# Fitting a nanobody to a Man1/Src1-like protein from Mucor

A surface that mixes charged and oily side chains poses a chemical problem: a binder must cover the nonpolar patches without stranding the charges beside them. Our target, a Man1/Src1-like C-terminal domain-containing protein from Mucor, presents such a surface across helices and strands.

Target sequence: MNYRYTLKINALMHDIIVELQTKRERHVKYPHVYPSAAVSATHIRSTIVNPTQLSTFEDWQCVLERLDAHPLLRKSMKEEKGDFIEYWEILI

Starting nanobody: QVKLEESGGGLVQAGGSLRLSCAASERIDNYYRMAWFRQAPGAEREFVAVIDRNGGSTYYADSVKGRFTISRDNAKVTVYLQMNNLKREDTAVYFCAVQLRRSTAVRAEYFDYWGQGTQVTVSS

A model of the two together, with the target as the first chain:
């Protein structure tokens, strides 16, 4: 097990959770302006994951495993331009 | 070499029901997602329903939501599509497909194994 890599992935997951919490708070406080608490997987990858040098396909697979296993996250699918895209939100 | 075989298609009156089955010729280790697609004459192949391996989450095209149910047999790589309240616009060849690798989109190009299709025809 690469301990330093695990710490980097955990730090990245923390940033993702904070983003999802921010989106939930904005949705709850201002639902007219922010009608959804969900964030696309595309947005998470491009804005949070890719800017950190953990941007390989394998790094993304590790992040997806953590998202899939997280007890407070909910996955949904939404249609965008004929594709069905994963969206994520935090329940609390 | 893995083959997928659909069954259960046929002719049915509008308002009726059909149950499609799809079985793999051999065990598929580490699959991620199983799905049904359909293609009507003169149309592009379209997504119908998907079931993810982990957690069993299901997703449906809006046109079939509430009428179709995807399910699977956990002991085998077998997937089912229960189709209720069938309409003429459901007439198509139905394909089952298996995706091996995790993705964050559902697209036909991400599916690794495909069946030959089974015809569903909904009359009057």
């Amino acid at each position: 097990m690469n301990y330093r890599y695990t710490l980097k992935i955990n730090a990245l997951m923390h940033d993702i959770i904070v983003e999802l919490q921010t989106k939930r708070e904005r949705h709850v406080k201002y639902p007219h302006v922010y009608p959804s608490a969900a964030v696309s997987a595309t947005h998470i990858r491009s804005t949070i994951v890719n800017p950190t040098q953990l941007s390989t396909f394998e790094d993304w697979q590790c992040v997806l495993e953590r998202l899939d296993a997280h007890p407070l996250l909910r996955k949904s699918m939404k249609e965008e331009k004929g594709d069905f895209i994963e969206y994520w939100e935090i329940l609390i | 070499q893995v083959k997928l075989e659909e069954s259960g298609g046929g002719l049915v009156q509008a308002g009726g029901s059909l149950r499609l089955s799809c079985a793999a010729s051999e065990r598929i280790d580490n699959y991620y997602r199983m799905a049904w697609f359909r293609q009507a004459p003169g149309a592009e192949r379209e997504f119908v329903a998907v079931i993810d391996r982990n957690g069993g989450s299901t997703y449906y095209a809006d046109s079939v939501k509430g009428r179709f149910t995807i399910s699977r047999d956990n002991a085998k790589v077998t997937v089912y599509l229960q189709m209720n309240n069938l309409k003429r616009e459901d007439t198509a060849v139905y394909f089952c497909a298996v995706q091996l690798r995790r993705s964050t989109a559902v697209r036909a190009e991400y599916f690794d194994y495909w069946g030959q299709g089974t015809q569903v025809t909904v009359s009057s």

All structures and outcomes here come from computation, and no affinity has been measured. Numbering runs sequentially along each chain, without antibody conventions. Swapped residues always belong to the nanobody, and their contact partners to the target. The starting design is the first running best.

## Round 1

The swaps are tyrosine 59 to threonine in CDR2, and arginine 102 to methionine and arginine 107 to tryptophan in CDR3. Tyr59 rests on the target's Ser76 and Met77. Arg102 lies against Leu64 and forms salt bridges with Asp68 and Glu86, while Arg107 pairs with Asp83.

The predicted affinity trails far behind that of the running best. No reliable pose emerges, perhaps because two charged partners leave an acidic surface together.

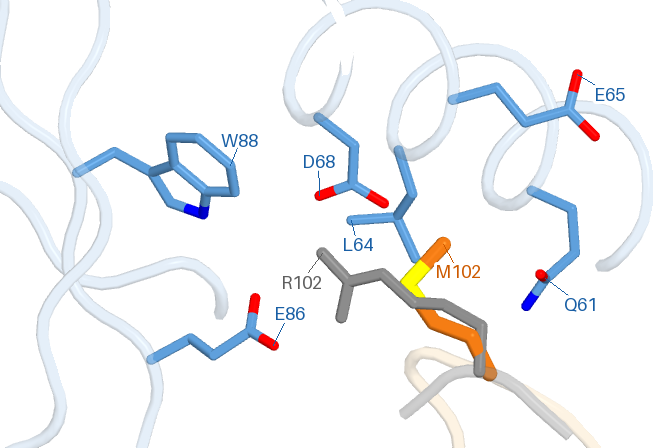
Arginine 102 to methionine, overlaid on the earlier pose near Leu64, Asp68 and Glu86, with the old side chain gray, the new orange and target residues blue. Here and below, any dashes link polar atoms that lie close in one sampled model; a bond that most other predictions lack is treated as absent in the text.

## Round 2

This round changes tyrosine 32 to glutamine in CDR1 and arginine 102 to histidine. Tyr32 only grazes the target's Lys75 and Glu86, while Arg102 bridges to Asp68 and Glu86.

When these swaps are introduced, predicted binding is greatly weakened, and the complex cannot be modelled confidently. Short, mostly neutral histidine probably cannot reproduce those salt bridges, though glutamine may share the blame.

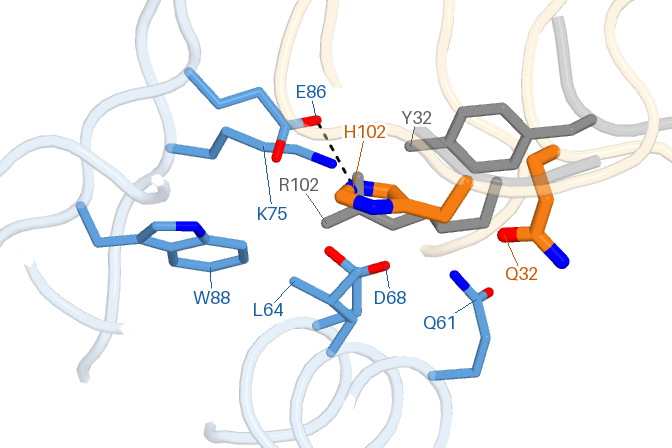
Arginine 102 to histidine and tyrosine 32 to glutamine, near the target's Asp68, Lys75 and Glu86.

## Round 3

CDR2 takes aspartate 52 to glutamine, asparagine 54 to histidine and serine 57 to aspartate, and CDR3 takes valine 106 to isoleucine. Asp52 pairs with the target's Lys75, whereas Asn54 and Ser57 have no stable partners. Val106 touches Phe84, and their backbones hydrogen-bond.

Predicted binding under these swaps is improved, and all four carry forward. Ile106 keeps valine's contacts and also reaches Met77, plausibly filling nonpolar space. The new CDR2 residues make no lasting contacts in this model, and no swap can be credited alone.

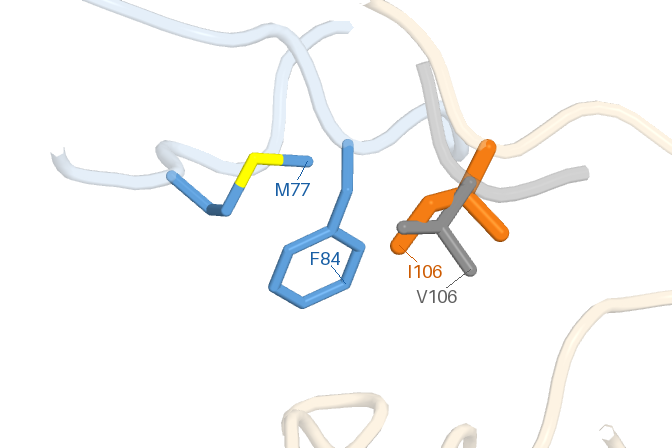
Valine 106 to isoleucine, beside the target's Met77 and Phe84.

## Round 4

Next come glycine 55 to valine, tyrosine 59 to aspartate and alanine 105 to tyrosine. Gly55 has no regular partner, Tyr59 lies on the target's Met77 and Phe84, and Ala105 brushes Phe84 and Ile85.

The predicted effect on binding is negative. Asp59 hydrogen-bonds to the Met77 backbone, and Tyr105 bonds to Thr42 while covering Asp83 and Ile85. Packing is lost between position 59 and Phe84 and between Arg107 and Asp83, but the contacts give no clear explanation.

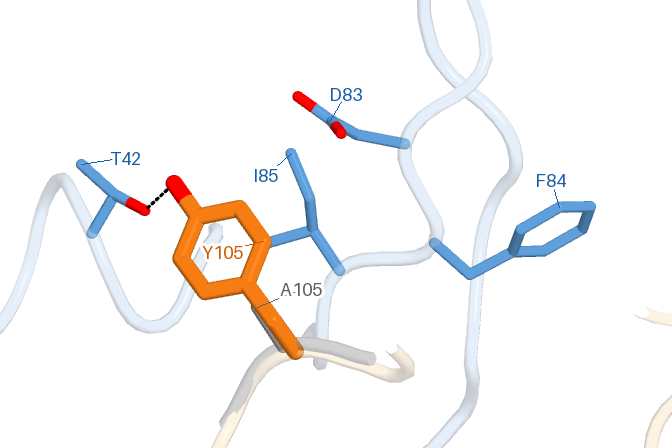
Alanine 105 to tyrosine, among the target's Thr42, Asp83 and Ile85.

## Round 5

CDR3 receives arginine 101 to glycine, arginine 102 to alanine and isoleucine 106 to leucine. Arg101 touches the target's Phe57 and pairs with Glu58, Arg102 holds Asp68 and Glu86, and Ile106 covers Met77 and Phe84.

Swapping these in is expected to leave a much weaker binder, and its placement is uncertain. Small side chains probably sacrifice both charge pairing and packing, while glycine may loosen the loop.

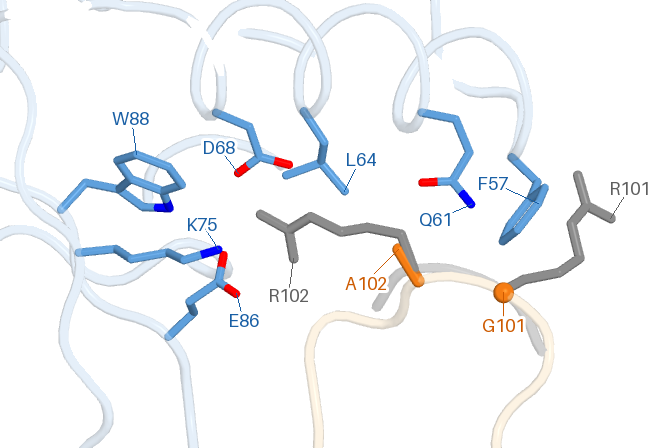
Arginine 102 to alanine and arginine 101 to glycine, overlaid on the earlier pose near Phe57, Asp68 and Glu86.

## Round 6

Here tyrosine 59 to aspartate and alanine 105 to tyrosine accompany arginine 102 to proline. Tyr59 and Ala105 face the target's strands, while Arg102 pairs with Asp68 and Glu86 but sits near the like-charged Lys75.

These swaps, when placed in the running best, shift predicted binding favorably and are kept. Pro102 gives up the salt bridges, retains a backbone hydrogen bond to Gln61 and nestles against Gln61, Leu64 and Glu65. Asp59 bonds to the Met77 backbone, and Tyr105 covers Thr42, Asp83 and Ile85.

Round 4 shares two of these swaps, which points toward proline, although that variant also carries Val55. The ring may brace the loop while supplying a compact packing surface.

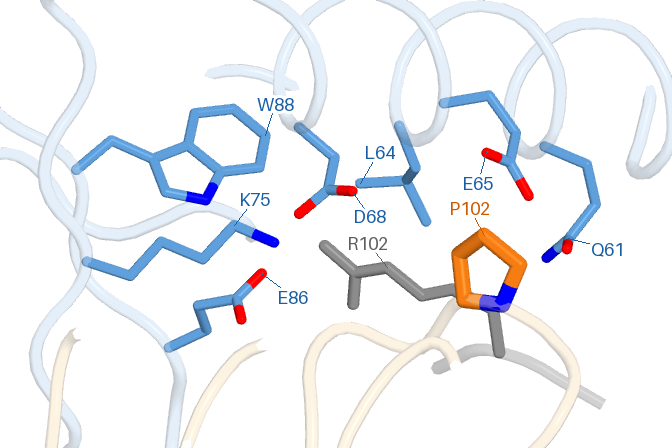
Arginine 102 to proline, beside the target's Gln61, Leu64 and Glu65.

## Round 7

The swaps are tyrosine 32 to arginine, aspartate 57 to glutamate, proline 102 to lysine and threonine 104 to histidine. Tyr32 now touches the target's Asp68 and bonds to Lys75, and Asp57 pairs with Arg74. Pro102 lies on the Leu64 helix, and Thr104 fits against Ala41, Trp60 and Leu64.

The computed affinity falls far below that of the running best. Arg32 gains salt bridges to Asp68 and Glu86 but approaches Lys75. Glu57 loses the Arg74 bridge, and the nanobody's Arg53 loses its bridges to Glu65 and Asp68. Lys102 keeps proline's contacts, while His104 bonds to Trp60 but leaves Leu64. The new charge pairs apparently fail to offset the disruption.

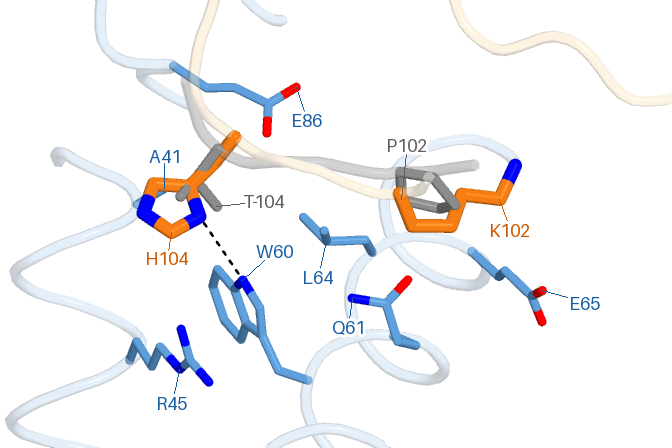
Threonine 104 to histidine and proline 102 to lysine, near the target's Ala41, Trp60, Gln61 and Leu64.

## Round 8

This round pairs tyrosine 32 to aspartate with proline 102 to aspartate. The outgoing rings rest on the target's Asp68 and on Gln61, Leu64 and Glu65, respectively.

When both enter the running best, predicted binding is sharply weakened, with no dependable pose. Carboxylates so near Glu65 and Asp68 are probably repelled.

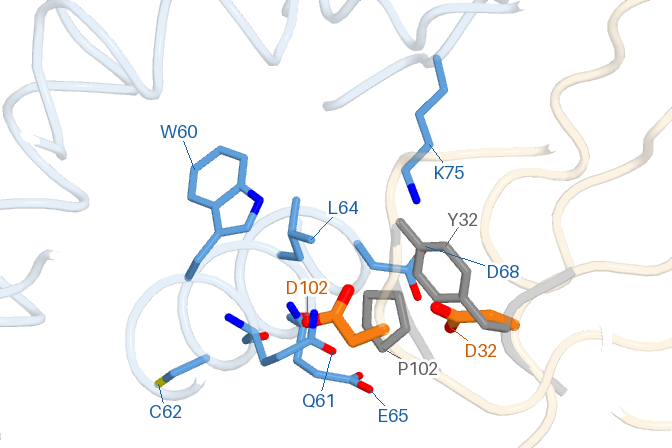
Proline 102 to aspartate and tyrosine 32 to aspartate, overlaid on the earlier pose near Glu65, Asp68 and Lys75.

## Round 9

The changes are tyrosine 32 to phenylalanine, arginine 33 to lysine, arginine 53 to isoleucine and aspartate 57 to phenylalanine. In that order, the old residues bond to the target's Lys75, to Glu86, to Glu65 and Asp68, and to Arg74.

Modelled binding under these swaps is severely impaired, and no convincing complex forms. Removing a hydroxyl and two charges likely leaves charged target groups facing oily side chains.

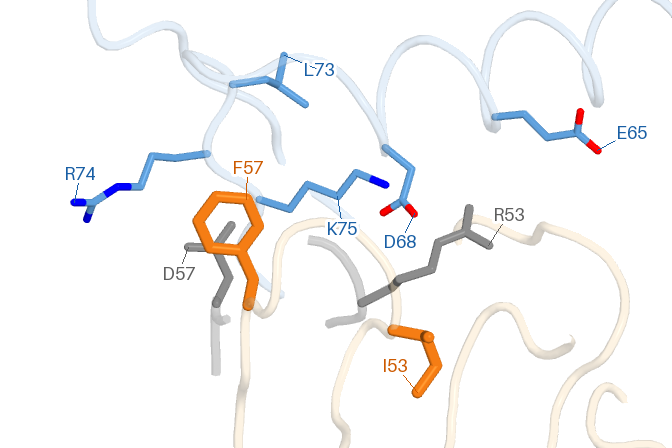
Aspartate 57 to phenylalanine and arginine 53 to isoleucine, near the target's Glu65, Asp68 and Arg74.

## Round 10

CDR1 takes tyrosine 32 to valine and arginine 33 to tyrosine, and CDR3 takes arginine 101 to glutamine and serine 103 to asparagine. Tyr32 and Arg33 engage the target's Lys75 and Glu86. Arg101 merely skims Gln61, as Ser103 does Leu64 and Glu86.

The predicted effect is strongly negative, and the pose is unresolved. The CDR1 swaps are the likelier cause, since they remove firmer polar contacts.

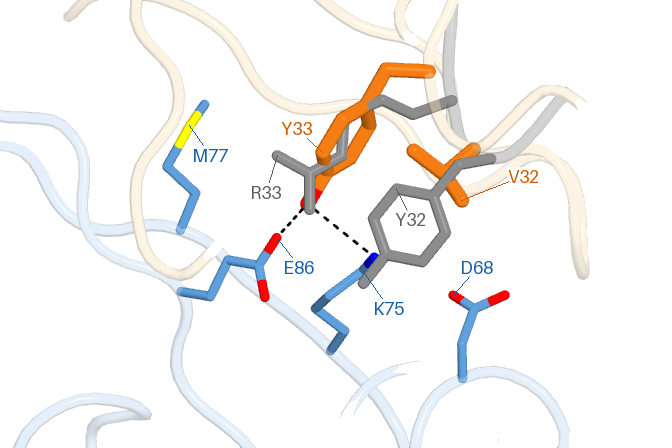
Arginine 33 to tyrosine and tyrosine 32 to valine, near the target's Asp68, Lys75 and Glu86.

## Round 11

The swaps are glycine 55 to valine in CDR2 and alanine 108 to proline in CDR3. Neither old residue consistently touches the target.

Swapping these in is predicted to give a stronger binder, which becomes the running best. Neither new residue has a stable partner, so contacts do not explain the gain. Both restrict backbone motion and may help shape their loops for binding.

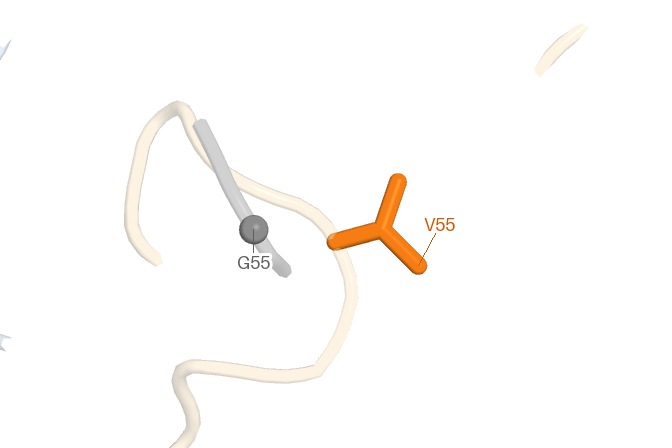
Glycine 55 to valine, with the old binder overlaid on the new pose and no target residue close enough to draw.

## Round 12

This round makes glutamine 52 to aspartate and tyrosine 105 to asparagine. Gln52 now lies against the target's Lys75 and hydrogen-bonds to it, and Tyr105 covers Asp83 and Ile85.

Placed in the running best, the pair shifts predicted binding very unfavorably and yields no trustworthy pose. Aspartate pairs with Lys75 in the starting design, so losing tyrosine's broad face may matter more, though neither swap is isolated.

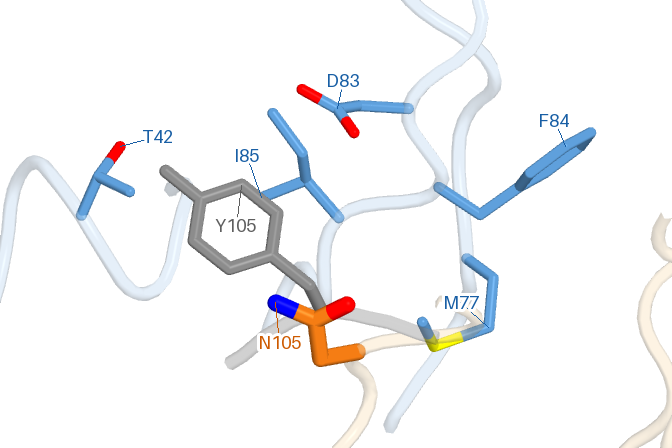
Tyrosine 105 to asparagine, overlaid on the earlier pose near Asp83 and Ile85.

## Round 13

CDR3 receives proline 102 to glutamate, threonine 104 to arginine, tyrosine 105 to leucine and arginine 107 to valine. Pro102 rests on the target's Leu64 and Glu65, and Thr104 touches Ala41 and bonds to Trp60. Tyr105 covers Asp83 and Ile85, and Arg107 pairs with Asp83.

The expected affinity lags far behind that of the running best, with no credible pose. Glutamate may repel Glu65, arginine may crowd threonine's niche, and valine cannot form a salt bridge.

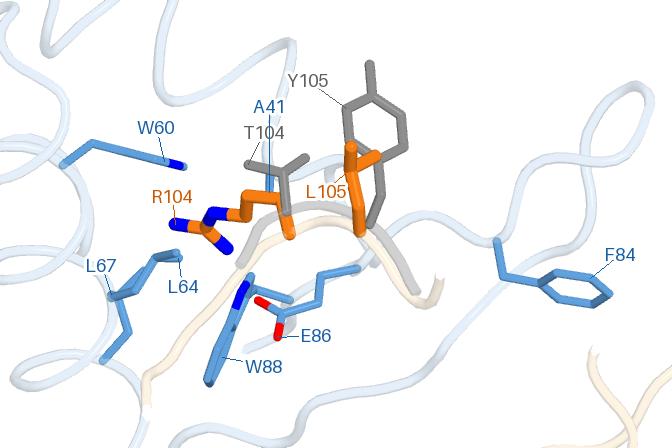
Threonine 104 to arginine and tyrosine 105 to leucine, overlaid on the earlier pose near Ala41, Trp60 and Phe84.

## Round 14

Here aspartate 59 to valine joins proline 102 to lysine. Asp59 bonds to the backbone of the target's Met77, and Pro102 lies on Leu64 and Glu65.

When these are introduced, predicted binding is greatly weakened. Val59 touches Met77 and Phe84 but lacks the hydrogen bond. Lys102 gains a salt bridge to Asp68, while the nanobody's Tyr32 stops packing on Asp68 and Glu86. Flexible lysine may disturb a fit that proline supports.

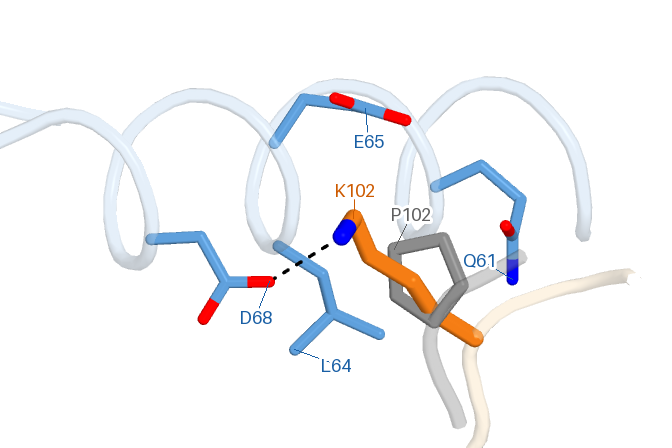
Proline 102 to lysine, beside the target's Leu64, Glu65 and Asp68.

## Round 15

The swaps are aspartate 59 to tyrosine, arginine 101 to leucine and tyrosine 105 to valine. Asp59 contacts the target's Ser76 and Met77, Arg101 grazes Gln61, and Tyr105 spans Asp83 and Ile85.

Predicted binding under these swaps is impaired. Leu101 settles against Gln61, but Tyr59 keeps only its Met77 packing, without the hydrogen bond, and Val105 reaches only Ile85. Thinner coverage of the strands probably outweighs the gain.

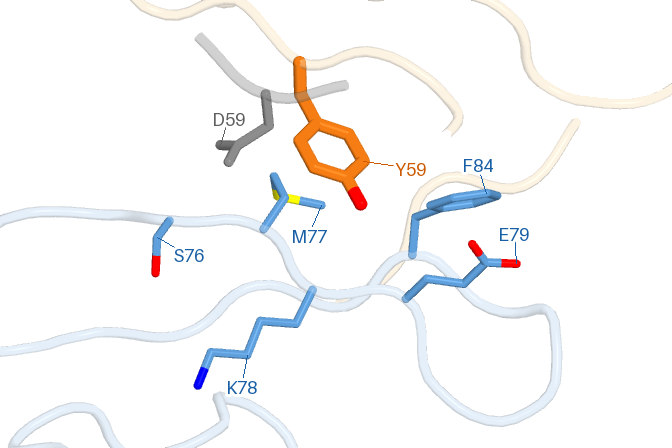
Aspartate 59 to tyrosine, near the target's Ser76, Met77 and Phe84.

## Round 16

This round combines arginine 33 to glutamate, aspartate 59 to glutamate and tyrosine 105 to tryptophan. Arg33 pairs with the target's Glu86 near Lys75, Asp59 bonds to Met77, and Tyr105 lies on Asp83 and Ile85.

The computed effect on binding is strongly negative, leaving the pose undetermined. Charge reversal opposite Glu86 is a plausible cause, and the two larger side chains may also fit poorly.

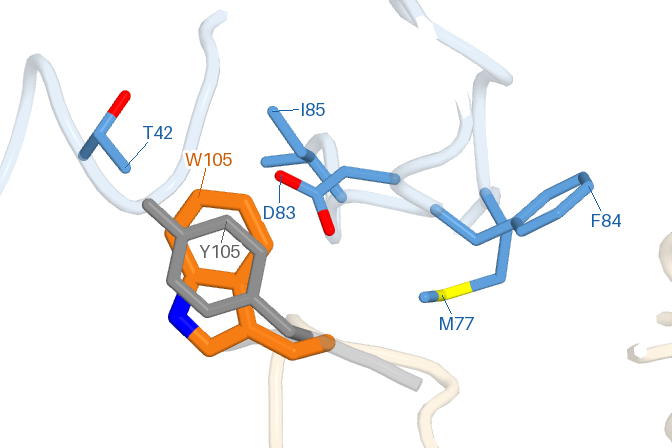
Tyrosine 105 to tryptophan, overlaid on the earlier pose near Asp83, Phe84 and Ile85.

## What the target wants

The best design combines the swaps of rounds 3, 6 and 11. It has a confidently modelled interface and is predicted to bind far better than the starting nanobody.

Final sequence: QVKLEESGGGLVQAGGSLRLSCAASERIDNYYRMAWFRQAPGAEREFVAVIQRHVGDTDYADSVKGRFTISRDNAKVTVYLQMNNLKREDTAVYFCAVQLRPSTYIRPEYFDYWGQGTQVTVSS

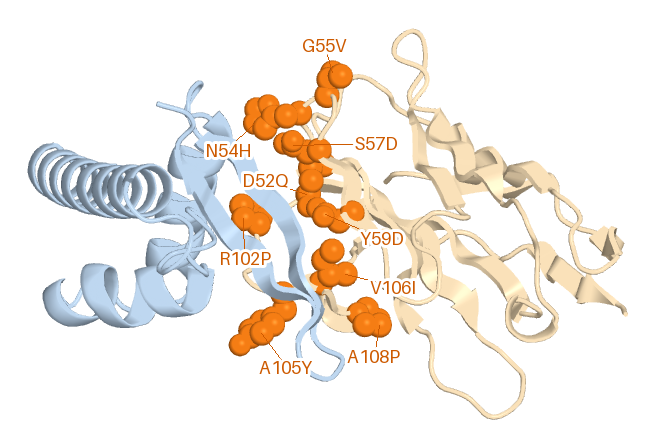
The final complex, with the target pale blue, the nanobody pale orange and side chains that differ from the start as orange spheres.

The predictions favor a CDR3 that fits closely across helix and strand. Compact Pro102 meets the target's Leu64 and Glu65, small polar Thr104 fits by Ala41 and Trp60, aromatic Tyr105 covers Asp83 and Ile85, and nonpolar Ile106 touches Met77. The backbones of Thr104 and Ile106 bond to the target's Glu86 and Phe84, and the nanobody's framework residues Phe47 and Ala61 also pack against Phe84.

Around this core, the models favor matched polar groups. The nanobody's Tyr32 and Gln52 hydrogen-bond to Lys75, His54 to the Asp68 backbone, and Asp59 to the Met77 backbone. Arg33 pairs with the target's Glu86, Arg53 with Glu65 and Asp68, and Arg107 with Asp83.

The predictions discourage acids at nanobody positions 32, 33 and 102, bulk at 104, and giving up Tyr32, Tyr105 or Pro102, even for an extra salt bridge. Because every round combines swaps, these preferences remain inferences.